# Supplementary Note: Serial Substitutions in a Minibinder Against a Pilus Assembly Protein

The target is a pilus assembly protein from Marichromatium. Every structure and binding outcome below is a prediction computed from a modelled interface, not a measurement.

Target sequence: MLVDDERRKFLRLNADTEANIKRLETDETLSVRLTDLSPSGCALVCESPLSPGERLEVSISSPSARIAPLVCSGHVVRVDRDGERQVIGVEFVSDAG

Starting binder sequence: NEEREREERERLIETLRKIKSFVAGIYNVPAEYGPEDEELKENPGFAFTAEVFDEDGNLIEEFIIKEPSEESLEKLKKLLEALDRIIEKLEQ

Modelled complex:
Amino acid sequence: MLVDDERRKFLRLNADTEANIKRLETDETLSVRLTDLSPSGCALVCESPLSPGERLEVSISSPSARIAPLVCSGHVVRVDRDGERQVIGVEFVSDAG
Amino acid sequence: NEEREREERERLIETLRKIKSFVAGIYNVPAEYGPEDEELKENPGFAFTAEVFDEDGNLIEEFIIKEPSEESLEKLKKLLEALDRIIEKLEQ
Repeated sequence: MLVDDERRKFLRLNADTEANIKRLETDETLSVRLTDLSPSGCALVCESPLSPGERLEVSISSPSARIAPLVCSGHVVRVDRDGERQVIGVEFVSDAG
Repeated sequence: NEEREREERERLIETLRKIKSFVAGIYNVPAEYGPEDEELKENPGFAFTAEVFDEDGNLIEEFIIKEPSEESLEKLKKLLEALDRIIEKLEQ
């Protein structure tokens, strides 16, 4: 049985890898760094300010053209400032209807 | 309620399958060096640490993948097996 806290995730990948986000309200695309990935969400480092609740598409880059990017949609649940950078928590959502 | 729990479980499965596909891609790349590749570059791989947790949030497996190698391929295979177990459990 899954716990009520969605941050309990069965799996967590810790990395430092390139990713892109698309801000869905504006279609703006930004380059970011992925630091943490789970089935329920991810953590990103971004130099541009993002707003809590904002919807994003996250595309995690791979080092090889033979590997398709990992693409997930979600929304910002946390923004923590770290100097000129921001640490962004994203909670994923399903597009299944 | 049961509907909310089902929706959350389905979302987790969807993302886990994407992660599995991504990891499976990494697993297969080191075997695909081309005959034209005379450069010293090998496929750089994807460096990461993977942590597997049970339903209560306890860490039960950890895989440290630094770069493509036979050792890393064995770890990636075990990670893929762990992903399958998690997905099977969620589908019950």

## Round 1: Leu12Met + Phe22His + Phe53Leu + Leu90His

In the starting binder, Leu12 lay against target Pro39 and Ser40, and Phe22 covered target Ser61, Ser62, Pro69 and Leu70. Phe53 sat on Phe10 and Arg12 of the target, and Leu90 on Phe10. With all four substitutions the modelled interface deteriorated, so the starting design was kept. His22 lost Ser61, while His90 touched Arg8 and Phe10 and hydrogen-bonded to the backbone of Lys9. One possible reason is that histidine is more polar than the leucine it replaced beside Phe10.

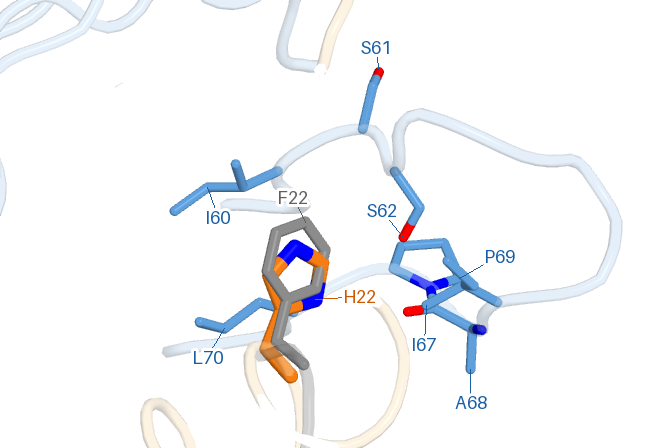
Close-up of Phe22His (old side chain gray, new one orange) with target residues including Ser61, Ser62, Pro69 and Leu70 in blue. Throughout, dashed lines are the polar contacts of just the one model drawn; the text counts only contacts that most of the models share.

## Round 2: Arg9Ile + Phe22Tyr + Thr49Met + Asp56Phe

Phe22 made the contacts described above. Thr49, on the binder's edge strand, paired backbone to backbone with target Asn14. Arg9 and Asp56 only grazed the target, near Leu2 and Arg8. The combination was predicted to destabilize the complex severely, and none of it was carried forward. The model gave no reliable placement for the variant, so contacts cannot explain the loss or single out a substitution.

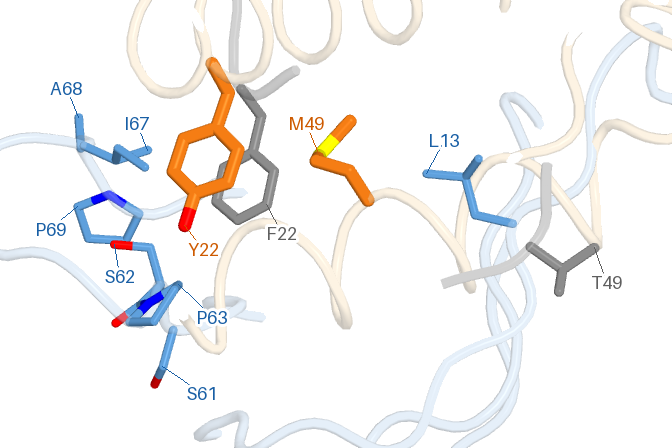
Close-up of Phe22Tyr and Thr49Met, with the variant laid onto the earlier design's pose near target Leu13, Ser61, Ser62 and Pro69.

## Round 3: Lys18Tyr + Phe46Asn + Glu55Leu

Lys18 lay along target Leu70 and hydrogen-bonded to the backbone of Val71. Phe46 covered Thr17 and Pro63 of the target, and Glu55 met Met1 and Phe10. Predicted affinity was far lower, and the starting design remained the best so far. The binder shifted: Tyr18 now hydrogen-bonded to the backbone of target Ile60 and touched Ile67, Pro69 and Leu70, while Asn46 lost Pro63. A bulky, uncharged tyrosine may simply be a poor stand-in for lysine here.

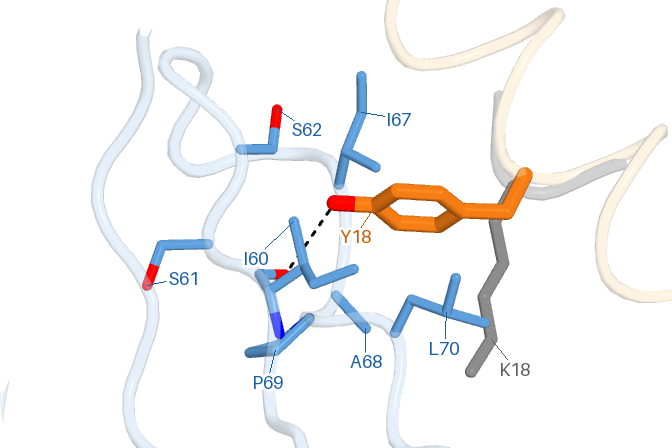
Close-up of Lys18Tyr, with the old binder laid onto the new pose near target Ile60, Ile67, Pro69 and Leu70.

## Round 4: Glu8Arg + Phe22Asn + Phe53Tyr

Glu8 had no steady partner on the target. Phe22 still covered the Ser61 to Leu70 region, and Phe53 rested on Phe10 and Arg12 while pairing through its backbone with Phe10. The modelled interaction was essentially unchanged, and the substitutions were not adopted. Asn22 gave up the broad nonpolar contact but hydrogen-bonded to target Ser62, which may have offset part of the loss. Tyr53 kept its place on Phe10.

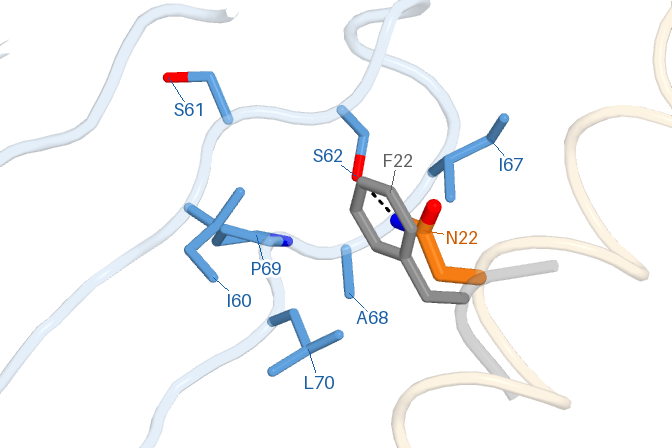
Close-up of Phe22Asn near target Ser61, Ser62, Pro69 and Leu70.

## Round 5: Glu14Ala + Glu51Met + Val52Leu + Gly57Arg

Glu14 hydrogen-bonded to target Ser94. Glu51 formed a salt bridge with Arg12 and a hydrogen bond to Asn14, besides backbone pairing with Arg12. Val52 lightly met Phe10 and Leu11, and Gly57 touched nothing steadily. A large predicted loss followed, leaving the starting design in place. Ala14 made no steady contact. Met51 kept the backbone pairing and sat against Asn14, but an uncharged side chain cannot form the salt bridge with Arg12, a likely contributor.

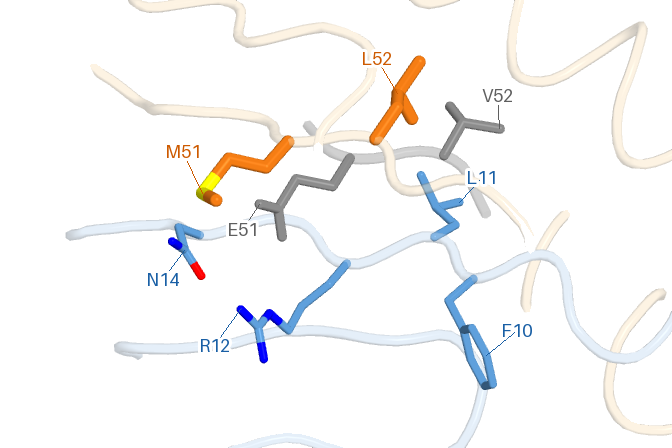
Close-up of Glu51Met and Val52Leu near target Phe10, Leu11, Arg12 and Asn14.

## Round 6: Arg9Tyr + Phe46Arg + Phe48Pro

Phe46 covered target Thr17 and Pro63, and Phe48, on the binder's strand, covered Leu13 and Ala15. Arg9 was peripheral, close to Leu2. The modelled interface deteriorated drastically, and the starting design stood. No trustworthy pose emerged, so new contacts cannot be described. Proline is generally ill suited to the middle of a strand, which may have contributed.

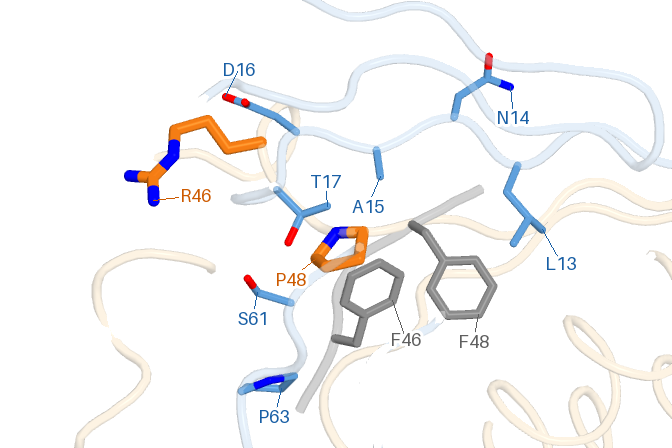
Close-up of Phe46Arg and Phe48Pro, with the variant laid onto the earlier design's pose near target Leu13, Ala15, Thr17 and Pro63.

## Round 7: Leu16Asp + Gly25Ser + Leu79Asn

Leu16 nestled against target Leu11 and Pro39. Gly25 was near Ile67, and Leu79 was near Leu11. The set was predicted to destabilize the complex strongly and was dropped. Asp16 did gain a salt bridge with target Arg8 and a hydrogen bond to the backbone of Leu11, yet nearby hydrogen bonds from Glu14 and Thr15 disappeared. Placing a charge among nonpolar neighbours probably cost more than the new polar contacts returned.

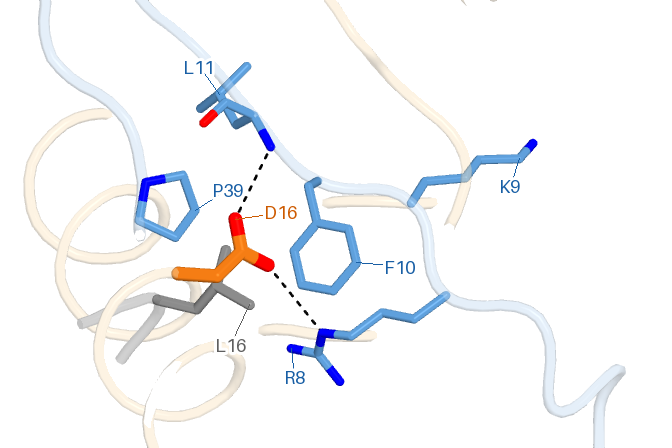
Close-up of Leu16Asp near target Arg8, Phe10, Leu11 and Pro39.

## Round 8: Arg11His + Thr15Trp + Gly57Trp + Leu83Phe

Arg11 lay over target Val93 and Ser94. Thr15 touched Pro39 and Phe92 and hydrogen-bonded to the backbone of Pro39. Leu83 met Leu11, and Gly57 had no steady contact. Predicted affinity fell steeply, so the starting design was retained. The variant could not be placed dependably. Tryptophan is far larger than threonine, and crowding at position 15 is one plausible cause.

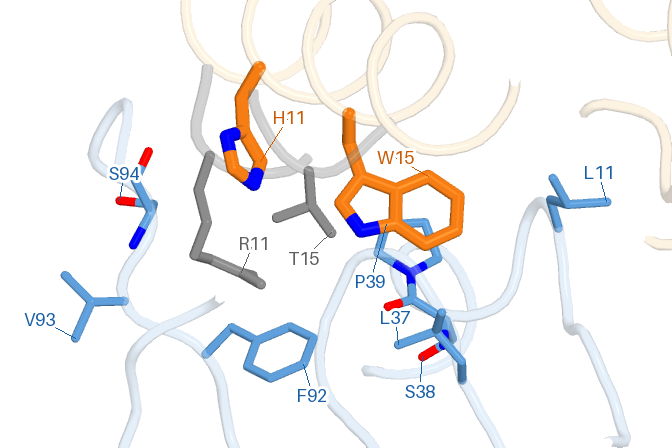
Close-up of Thr15Trp and Arg11His near target Pro39, Phe92, Val93 and Ser94.

## Round 9: Phe22Tyr + Gly45Ala + Thr49Ile + Leu83Ile

Phe22, Thr49 and Leu83 held the contacts already described, and Gly45 sat near target Pro63. Here the modelled interface improved, and all four substitutions were carried forward in a new best design so far. Tyr22 lay against Ile60, Ile67 and Leu70, Ile49 preserved the backbone pairing with Asn14, and Ile83 stayed on Leu11. Tyrosine keeps an aromatic ring while adding polarity, which may suit this mixed surface. Its presence here suggests that Tyr22 alone did not sink the second round.

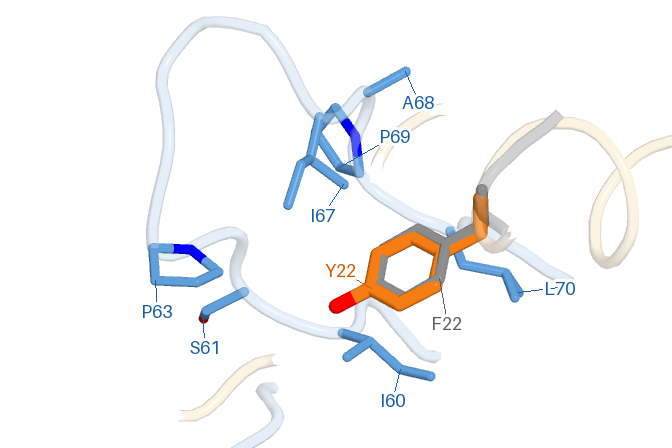
Close-up of Phe22Tyr near target Ile60, Ser61, Ile67 and Leu70.

## Round 10: Lys18Val + Gly25Asp + Glu51Trp

In the new best design, Lys18 hydrogen-bonded to the backbone of target Val71 and formed a salt bridge with Asp95. Gly25 remained near Ile67, and Glu51 kept its polar contacts with Arg12 and Asn14. The substitutions brought a large predicted loss and were rejected. Val18 touched only Leu70, and Trp51 sat on Arg12 and Asn14. Both lost a charge that had been paired with the target, a likely reason for the decline.

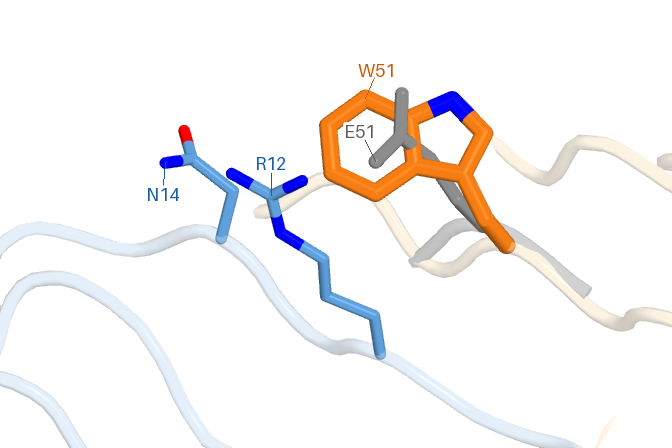
Close-up of Glu51Trp near target Arg12 and Asn14.

## Round 11: Lys18Gln + Gly25Ala + Phe48Tyr

Lys18 again bridged to target Asp95 and Val71, Gly25 bordered Ile67, and Phe48 covered Leu13. The modelled interaction became much weaker, and the round 9 design stayed in front. Gln18 made only faint contact with Leu70, Val71 and Cys72, while Tyr48 moved onto Ala15. Glutamine is polar but neutral, so it could not replace the salt bridge with Asp95.

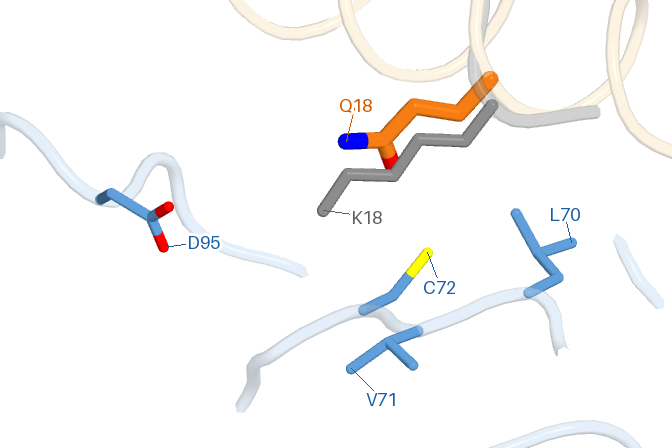
Close-up of Lys18Gln near target Leu70, Val71, Cys72 and Asp95.

## Round 12: Glu5Asp + Glu14Asp + Tyr22Ser + Asn43Thr

Glu14 hydrogen-bonded to target Ser94 and to the backbone of Asp95, although its charge also lay close to that of Asp95. Tyr22 covered Ile60, Ile67 and Leu70. Glu5 and Asn43 were marginal, near Met1 and Pro63. The combination was predicted to weaken the complex, and nothing was carried over. Asp14 lost its contacts, and Ser22 scarcely reached Ile67 and Leu70. Serine is probably too small to replace the aromatic ring.

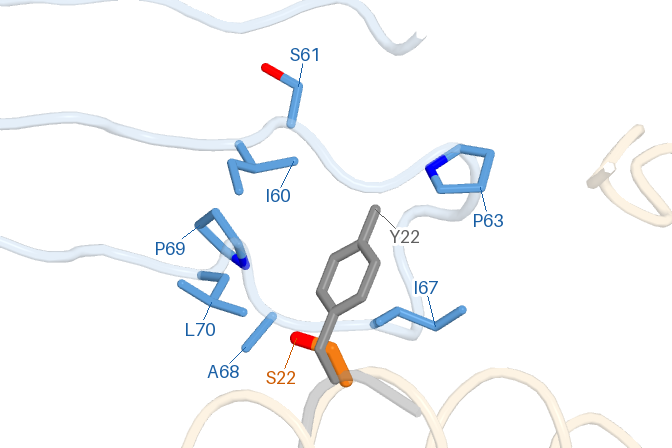
Close-up of Tyr22Ser near target Ile60, Ile67, Pro69 and Leu70.

## Round 13: Glu8Asn + Glu14Met + Glu32Trp

Glu8 was loosely near target Arg7, Glu14 held Ser94 and Asp95 as before, and Glu32 paired with Arg66 and hydrogen-bonded to Ser64. Predicted affinity held level, so the best design was not replaced. Met14 still rested on Ser94 and Asp95, whereas Trp32 found no steady partner. Removing the negative charge beside Asp95 may have compensated for the lost hydrogen bonds.

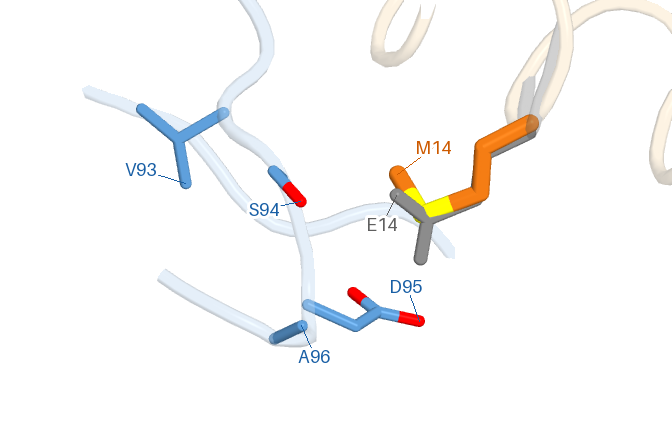
Close-up of Glu14Met near target Val93, Ser94, Asp95 and Ala96.

## Round 14: Leu12Tyr + Glu14Tyr + Glu32Gln

Leu12 touched target Pro39 and Ser40, while Glu14 and Glu32 made the polar contacts just described. The modelled interface neither improved nor deteriorated appreciably, and the round 9 design was kept. Tyr12 reached Lys9, Phe10 and Pro39, with a hydrogen bond to the backbone of Lys9. Tyr14 hydrogen-bonded to Asp95, and Gln32 lost its contacts. New contacts from the tyrosines may have balanced those lost.

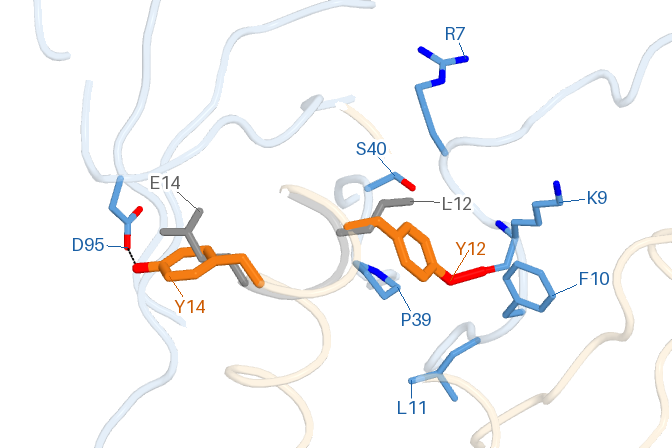
Close-up of Leu12Tyr and Glu14Tyr near target Lys9, Phe10, Pro39 and Asp95.

## Round 15: Glu8Arg + Tyr22Gln + Leu90Tyr + Glu91Phe

Tyr22 covered target Ile60, Ile67 and Leu70, and Leu90 sat on Phe10. Glu8 was near Arg7, and Glu91 was free of steady contact. The result was a predicted loss, and the substitutions were set aside. Gln22 hydrogen-bonded to the backbone of Ala68 but kept only Leu70 beneath it. Arg8 paired with target Glu6, and Tyr90 and Phe91 both met Phe10. Losing the aromatic ring at position 22 may have outweighed these gains.

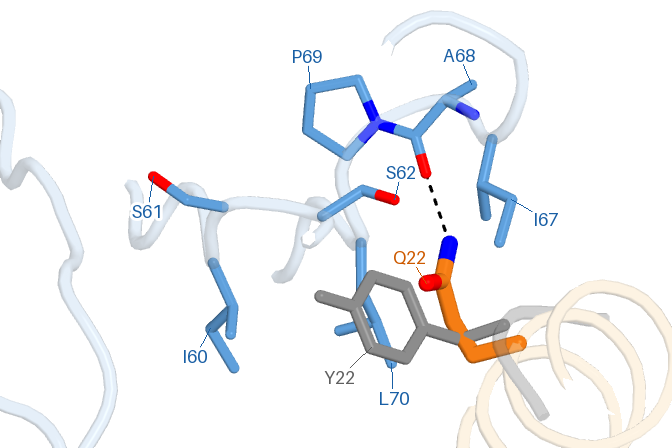
Close-up of Tyr22Gln near target Ile60, Ile67, Ala68 and Leu70.

## Round 16: Thr15Val + Val23Ile + Pro30Leu

Thr15 touched target Pro39 and Phe92 and hydrogen-bonded to the backbone of Pro39. Val23 and Pro30 had no steady contact with the target. The trio was predicted to stabilize the complex, and all three substitutions entered the best design. Val15 stayed on Pro39 and Phe92 without the hydrogen bond, Ile23 came near Leu13, and Tyr22 regained Ser61 and Ser62. A compact nonpolar side chain plausibly suits position 15, though the three changes were not separated.

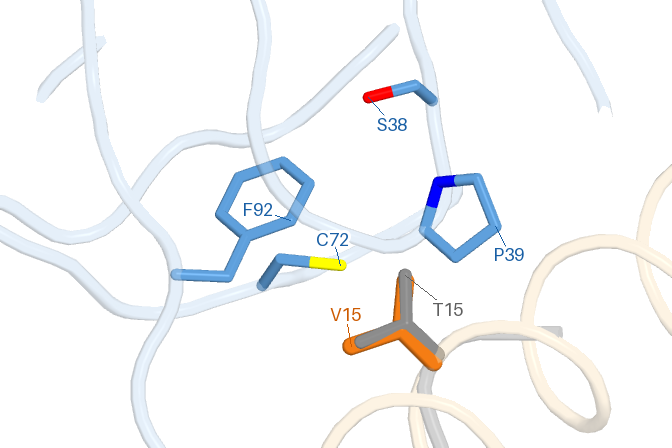
Close-up of Thr15Val near target Ser38, Pro39, Cys72 and Phe92.

## The final design

The round 16 design was the overall best, with a predicted interface much stronger than that of the start. It carries Val15, Tyr22, Ile23, Leu30, Ala45, Ile49 and Ile83.

Final binder sequence: NEEREREERERLIEVLRKIKSYIAGIYNVLAEYGPEDEELKENPAFAFIAEVFDEDGNLIEEFIIKEPSEESLEKLKKLLEAIDRIIEKLEQ

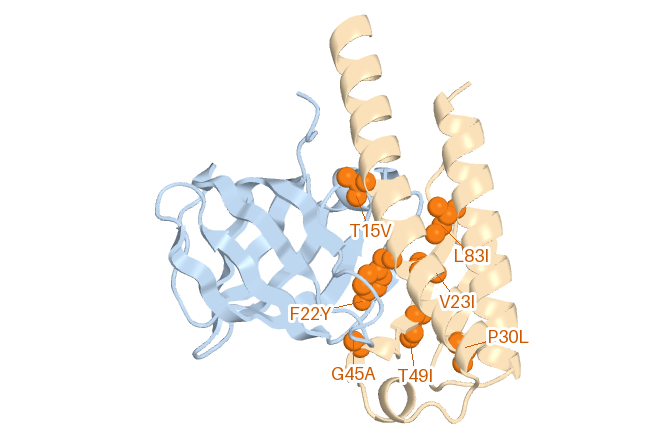
The whole final complex, with the target pale blue, the binder pale orange and the side chains that differ from the start shown as orange spheres.

## What this target wants from a binder

The predictions favor a helix whose nonpolar side chains cover target Leu11, Leu37, Pro39, Leu70 and Phe92. Leu16 and Ile19 serve this surface, and a small nonpolar residue fits at position 15, where a tryptophan-containing set failed badly. Position 22 favors tyrosine: sets with histidine, serine or glutamine lost ground, although one with asparagine held level.

Lys18 is the polar position most worth keeping. All three sets that replaced it fared far worse, and in the final model it pairs with target Asp95 and the backbone of Val71. Glu51 looks similarly valuable, since both sets that replaced it were heavily penalized. Its final contacts are with Asn14 and the backbone of Arg12, without the earlier salt bridge. Glu14 and Glu32 seem more replaceable, as two sets altering both held level.

On the strand, Phe48 is best left alone and isoleucine is favored at 49. Phe53 tolerated tyrosine in one set. On the last helix, isoleucine at 83 and leucine at 90 suit target Leu11 and Phe10.

The predictions advise against charge at position 16, proline at 48 and neutral replacements at 18. Because every round combined several substitutions, these remain leanings rather than isolated effects.